The target was a Peptidase M15A C-terminal domain-containing protein from Pseudomonadota.

Target sequence: MPLNWSDYPNFSAYEFACKCGQCNGRADMNPEFMAKLQELRNFVGPMRITSGFRCRNHPVEKNKKRPGAHSLGLAADIVPLKARRYDLLTTISDMRFKGIGVAKTFIHIDEGHPYAYRPASWSY

Starting nanobody, numbered sequentially along the chain: EVQLVESGGGLVQAGGSLRLSCAASGRTSSISVVGWFRQAPGKERTFVARISWSYDLTYYADSVKGRFTISRDNAKNTVYLQMNSLKPEDTAIYYCAAREFNSGDWNYGYWGQGTQVTVSS

Predicted structure:
Amino acid sequence: MPLNWSDYPNFSAYEFACKCGQCNGRADMNPEFMAKLQELRNFVGPMRITSGFRCRNHPVEKNKKRPGAHSLGLAADIVPLKARRYDLLTTISDMRFKGIGVAKTFIHIDEGHPYAYRPASWSY
Amino acid sequence: EVQLVESGGGLVQAGGSLRLSCAASGRTSSISVVGWFRQAPGKERTFVARISWSYDLTYYADSVKGRFTISRDNAKNTVYLQMNSLKPEDTAIYYCAAREFNSGDWNYGYWGQGTQVTVSS
């Protein structure tokens, strides 16, 4: 069943759309991940999605042997709009998101995928 | 729709303790977050603490960290605020508030009528 975006009133398909230019902006997010992300948003406050779904033609994904979490709809790159980054990170950890990547301007979270060790954290 | 009723307020000497309860009824399965707020006379309402209904998440205002503990008992549809080491500046009306999973904004959509806490010196 396709994702019903009305179940996630603080998010839209646009925010999660693949930016590859070749797949017509697919936003094939996993529903269980989206529910968990909504609960995170409900607790910490508003956030901006800088990356969501990435199809296999996406420049970051196309040279991988196997799909990453973004290609499975199990990841999002987020920026808090009100919460401190520290409070976002502690909440992400307390909710037991499986992957946590820390970049200068965004935080990556994911629920893992078959081809990666999880739980894990890293920096960019 | 969700209804919230606070109880447990009263008069207590400085250094004492009180436990507030927030009983939720109605469509409680839709609750995502419950928070405690307080309002002193003539002041704006301020955040005290919040708890996730489904996850083990708590968050406290700096002014109450280490003294107040928020907890929940989902079987009783109730959230508690244990207030220890009370100070006169904790005197306020305490409100509980709830946010639903599918709320359209960040604000809390349901509010109790409040319970008075008075801390004498």

All structures and binding effects here were computed, not measured, and may be mistaken.

## Variant 1: R50G/Y55H

The CDR2 pair R50G/Y55H was predicted to be very harmful. In the starting binder, Arg50 lay against target Phe43 and hydrogen-bonded to its backbone, while Tyr55 covered target Lys36, Glu39 and Met95. Glycine removed the arginine side chain and histidine offered a smaller, more polar ring, so either could have weakened the modelled grip. The variant could not be placed reliably on the target, and the starting design remained the reference.

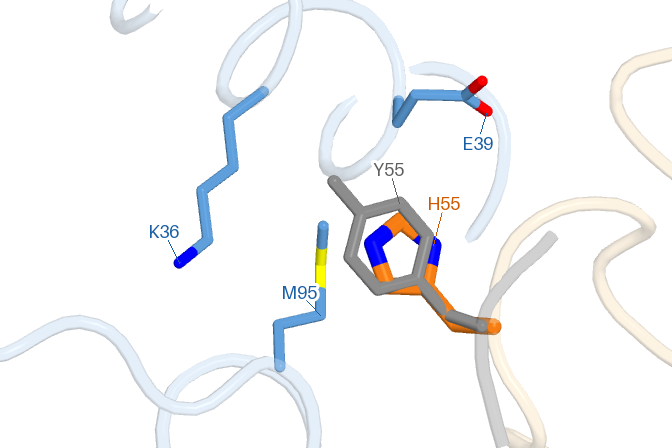
Y55H laid onto the reference pose near target Lys36, Glu39 and Met95, with the old side chain gray, the new one orange and target residues blue. The close-ups each come from a single predicted structure, whose polar contacts are dashed; only those that persist from model to model count as bonds in the text.

## Variant 2: S103A/G104R

In CDR3, S103A/G104R was predicted to be helpful and became the reference. Ser103 had only grazed target Pro9 and Asn10, whereas Ala103 made a backbone hydrogen bond to Asn10. Arg104 kept glycine's backbone bond to the same residue. Elsewhere, binder Phe101 reached target Tyr8, and binder Trp106 lost contact with target Phe43. Because the new bond used the main chain, the benefit may have come from a better seated loop.

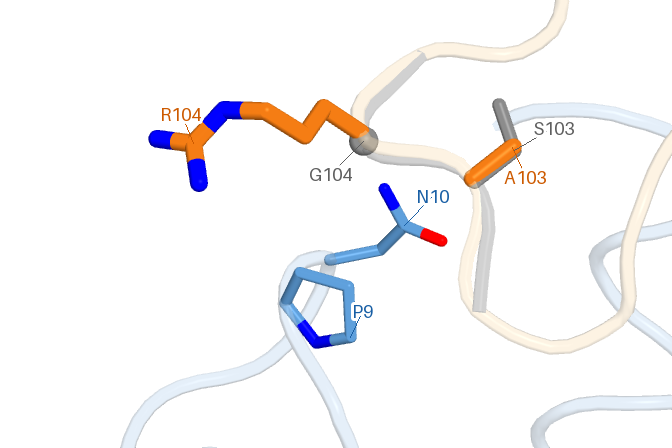
S103A and G104R beside target Pro9 and Asn10.

## Variant 3: D56T/N102S

D56T/N102S was predicted to be harmful and was dropped. In CDR2, Asp56 had been marginally in touch with target Asp94, and threonine found no lasting partner. In CDR3, Asn102 had rested on target Pro9, which the shorter serine hardly reached. Binder Tyr55 also lost target Lys36, and binder Phe101 lost target Tyr8 and Ala35. Looser packing in both loops was a plausible cause.

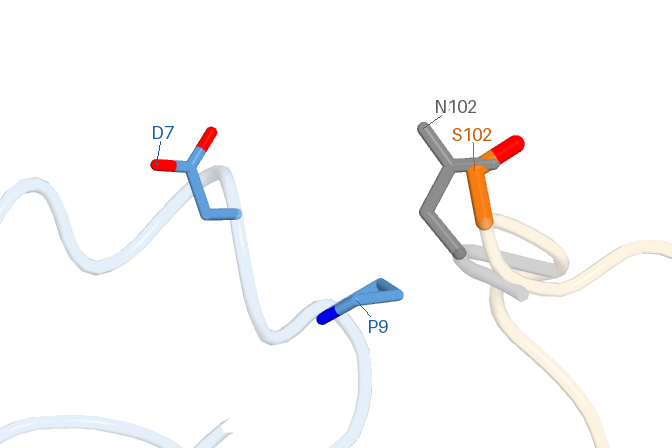
N102S with target Asp7 and Pro9.

## Variant 4: E100L/R104G

The prediction for E100L/R104G was that it was harmless but no improvement, so the reference stood. Leu100, like the glutamate before it, only brushed target Asn42. Restoring glycine at binder position 104 preserved the backbone hydrogen bond to target Asn10. That bond needs no side chain, which suggested that the arginine itself contributed little.

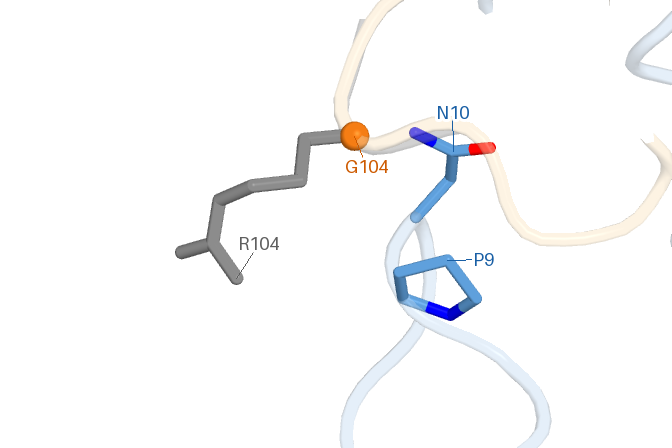
R104G next to target Pro9 and Asn10.

## Variant 5: E100L/D105G

E100L/D105G was predicted to be helpful, and both mutations were carried forward. Leu100 again stayed at the fringe of target Asn42. Asp105 had scarcely met target Asn10 and Arg41, but Gly105 hydrogen-bonded to both through its backbone. Binder Phe101 gained a backbone bond to target Gln38 while leaving Tyr8. The bonds from binder Arg104 to target Asn10 and from binder Trp106 to target Asn42 were lost.

Glycine can adopt backbone angles that other residues resist, which may have let CDR3 settle closer. D105G was the likelier contributor, since E100L had brought no gain alongside R104G, but it was not tested alone.

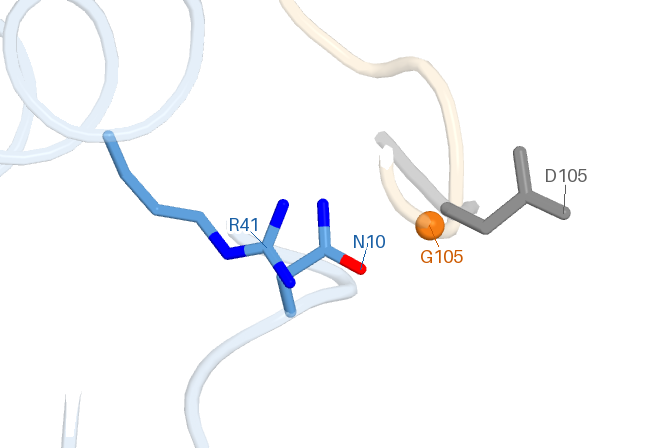
D105G with target Asn10 and Arg41.

## Variant 6: Y55F/A103Y

Combining Y55F/A103Y was predicted to be strongly harmful, and neither was kept. Phe55 retained tyrosine's packing against target Lys36, Glu39 and Met95, so the contacts showed no clear cost for removing the hydroxyl. Tyr103 lost alanine's backbone bond to target Asn10 and only skimmed that loop. Binder Gly105 and Phe101 also lost their bonds to target Asn10 and Gln38, respectively, although binder Arg104 gained one to the backbone of target Pro9. A bulky ring at position 103 may have unseated CDR3.

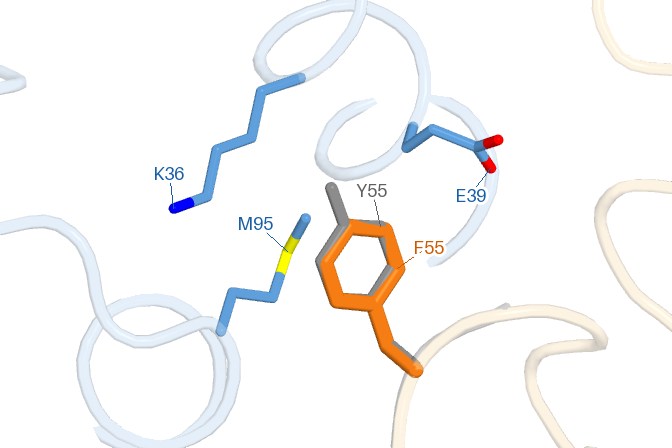
Y55F against target Lys36, Glu39 and Met95.

## Variant 7: S52N/Y55V

S52N/Y55V, both in CDR2, was predicted to be very harmful and left the reference unchanged. Ser52 had sat against target Phe43, and Tyr55 had spanned target Lys36, Glu39 and Met95. Asparagine might have crowded the first site, and the short, branched valine might have fallen short of the second. With no dependable bound structure, both explanations remained conjecture.

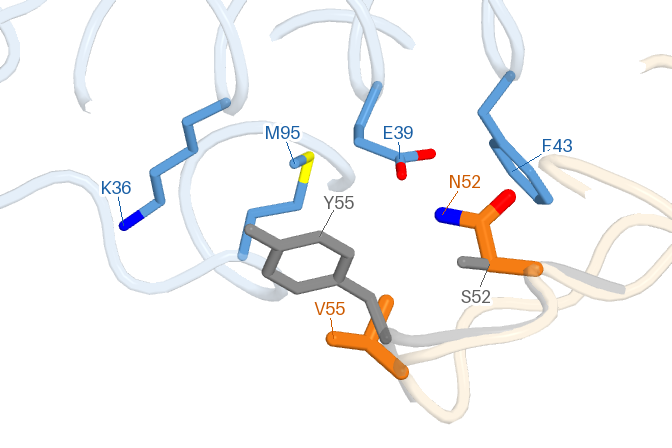
S52N and Y55V laid onto the reference pose, with target Lys36, Glu39, Phe43 and Met95.

## Variant 8: S54G/Y55S

A severely harmful effect was predicted for S54G/Y55S, which was discarded. Ser54 had made only glancing contact with target Glu39, whereas serine at position 55 gave up the ring that had covered target Lys36, Glu39 and Met95. The binding mode was again uncertain. Loss of the ring seemed the likelier cause, though glycine could also have loosened CDR2.

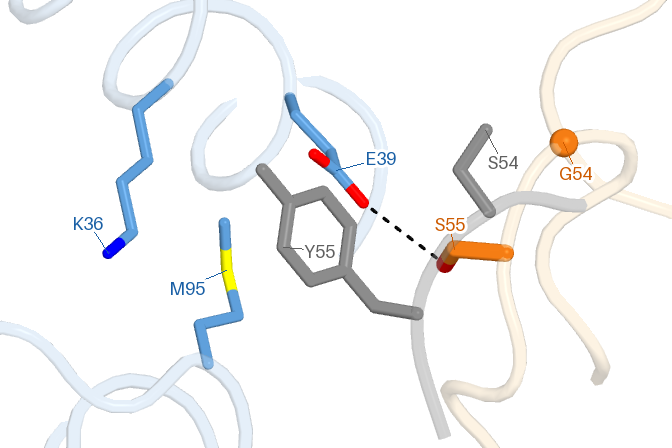
S54G and Y55S near target Lys36, Glu39 and Met95.

## Variant 9: L57I/R99M

L57I/R99M was predicted to be helpful and gave the new reference. In CDR2, Ile57 kept leucine's contacts with target Phe43, Asp94 and Met95 but gave up Thr91. In CDR3, Met99 still leaned on target Asn42, without arginine's hydrogen bond to its backbone, and binder Trp106 regained its own bond to that backbone.

In the starting design, binder Arg99 had lain close to target Arg41. A neutral methionine may have relieved charge repulsion while preserving the packing, although its share could not be separated from that of L57I.

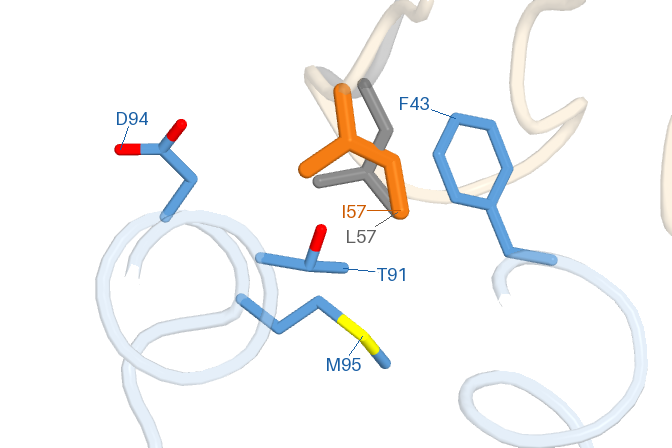
L57I among target Phe43, Thr91, Asp94 and Met95.

## Variant 10: V33I/L100V

V33I/L100V was predicted to be highly harmful and was not retained. Ile33 in CDR1 contacted target Asn42 and Phe43 as valine had, while Val100 lost leucine's faint contact with Asn42. The binder as a whole shifted: Ser32 stopped packing against target Asn42, Phe101 traded target Ala35 and its bond to Gln38 for Pro9, and Trp106 picked up target Gln38. Position 33 may have had no room for an extra carbon, though L100V could have contributed.

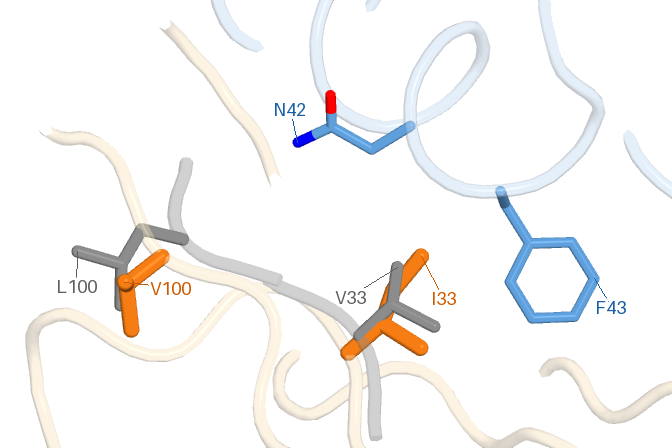
V33I and L100V with target Asn42 and Phe43.

## Variant 11: A103T/R104Q

A103T/R104Q came out as harmless in the prediction, without displacing the reference. Thr103 maintained the backbone bond to target Asn10 that tyrosine had lost, suggesting room for a modest side chain. Arg104 had been resting on target Pro9, whereas glutamine only grazed Pro9 and Asn10. As in variant 4, the arginine appeared dispensable.

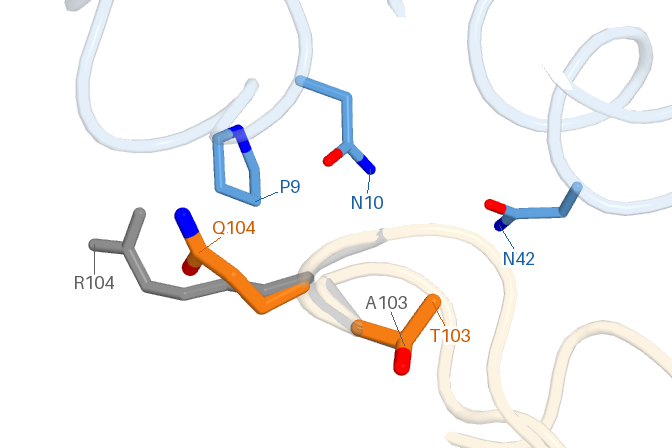
A103T and R104Q near target Pro9, Asn10 and Asn42.

## Variant 12: T58R/N102L

T58R/N102L was predicted to be neutral, and the reference held. Binder position 58 remained at the edge of target Phe43 with either side chain. Leu102 kept asparagine's contact with target Pro9 and added Asp7. Leucine suits a proline ring but offers little to a carboxylate, which may explain why the wider contact brought no evident gain.

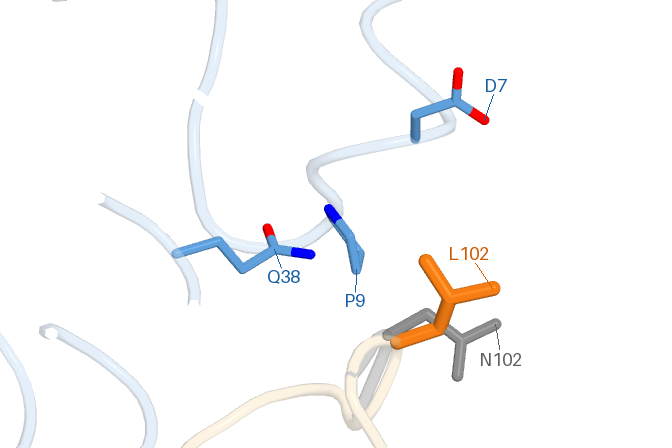
N102L with target Asp7, Pro9 and Gln38.

## Variant 13: Y55L/L100G

Predicted to be harmful, Y55L/L100G was set aside. Leu55 held on to target Met95 but no longer reached Lys36 or Glu39, and Gly100 had no stable target contact. Binder Ser32 lost its hydrogen bond to target Glu39. In CDR3, Phe101 exchanged target Ala35 and its Gln38 bond for Pro9, while Arg104 and Trp106 gained backbone bonds to target Asn10. These additions on the target's loop apparently did not repay the losses along its helix.

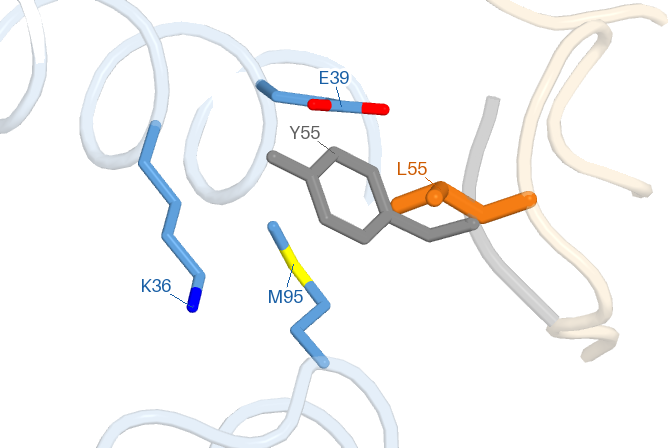
Y55L beside target Lys36, Glu39 and Met95.

## Variant 14: I51V/Y59F

The CDR2 mutations I51V/Y59F were predicted to be harmless, but offered no advantage and were not adopted. Position 51 hardly met target Phe43 before or after. Phe59 preserved tyrosine's packing against target Phe43 and Asp87 while losing the hydrogen bond to Asp87. The ring therefore seemed to matter more than the hydroxyl, perhaps because water could satisfy the aspartate equally well.

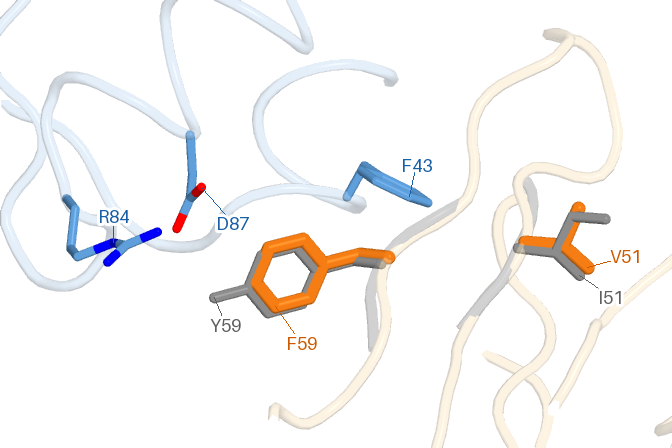
I51V and Y59F with target Phe43, Arg84 and Asp87.

## Variant 15: L100P/N102D

L100P/N102D was predicted to make little difference, so the reference stayed. Pro100 remained as peripheral to target Asn42 as leucine had been, and Asp102 lay on target Pro9 like the similarly shaped asparagine. CDR3 thus appeared to accept both a backbone constraint and a negative charge at these positions.

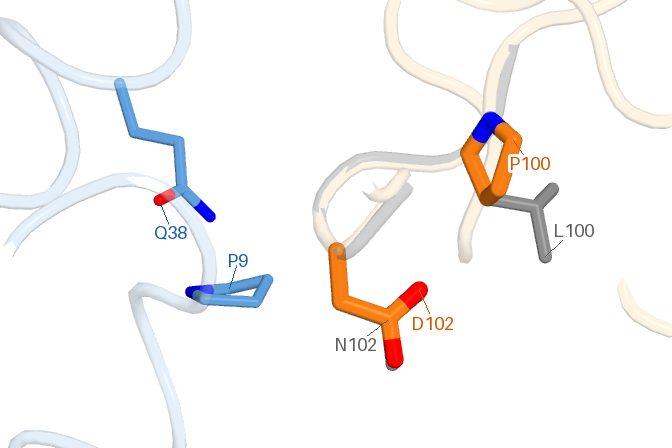
L100P and N102D near target Pro9 and Gln38.

## Variant 16: I57V/T58E

I57V/T58E was predicted to be harmless and did not replace the reference. The smaller Val57 lost target Met95 but retained Phe43 and Asp94, the contacts shared by every residue tried there. Glu58, like threonine and arginine, merely brushed target Phe43. Tolerance of either charge suggested that binder position 58 lay outside the working interface.

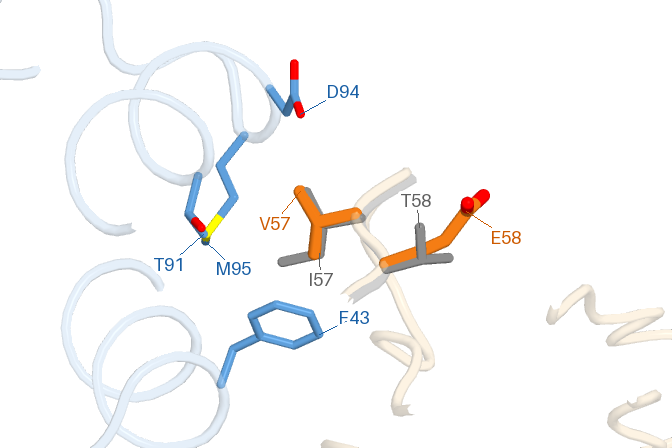
I57V and T58E with target Phe43, Thr91, Asp94 and Met95.

## The resulting design and the target's preferences

The best design was variant 9, which carried L57I/R99M/E100L/S103A/G104R/D105G relative to the start. Together these mutations were predicted to be very helpful, and the interface was modelled with confidence.

Final sequence: EVQLVESGGGLVQAGGSLRLSCAASGRTSSISVVGWFRQAPGKERTFVARISWSYDITYYADSVKGRFTISRDNAKNTVYLQMNSLKPEDTAIYYCAAMLFNARGWNYGYWGQGTQVTVSS

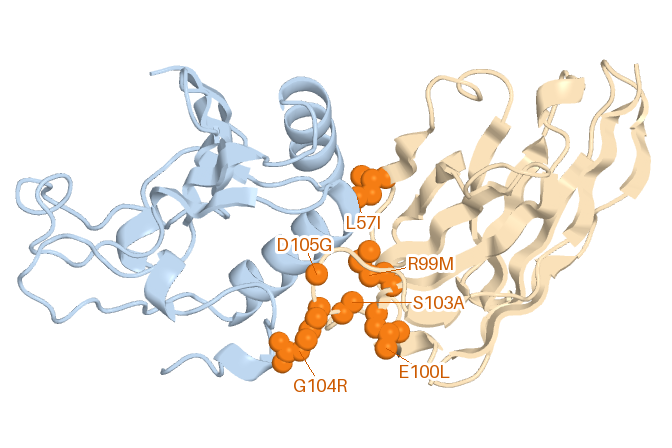
The whole final complex, with the target pale blue, the binder pale orange and side chains that differ from the start as orange spheres.

The predictions favored a close fit around the target helix bearing Glu39, Asn42 and Phe43. Binder Ser32 and Arg50 supplied hydrogen bonds, Val33 and Ser52 compact packing, and Phe101 and Trp106 broad aromatic surfaces. Ser32, Phe101 and Trp106 were never mutated, so their importance was inferred from contacts alone. Tyrosine was the safest choice at binder position 55: every variant that replaced it fared worse, although each carried another mutation. Position 57 suited an aliphatic side chain, and position 59 an aromatic ring with or without a hydroxyl.

In CDR3, the predictions favored a neutral side chain at 99 near target Arg41, a small one at 103 and glycine at 105, an arrangement in which the binder's backbone bonded to target Asn10 and Arg41. Binder positions 58, 100, 102 and 104 accepted varied chemistry, though variants with valine or glycine at 100, or serine at 102, lost ground. On the evidence of paired mutations, the main changes to avoid were replacing Tyr55, stripping away Arg50, enlarging positions 33 or 52, and putting a bulky ring at 103.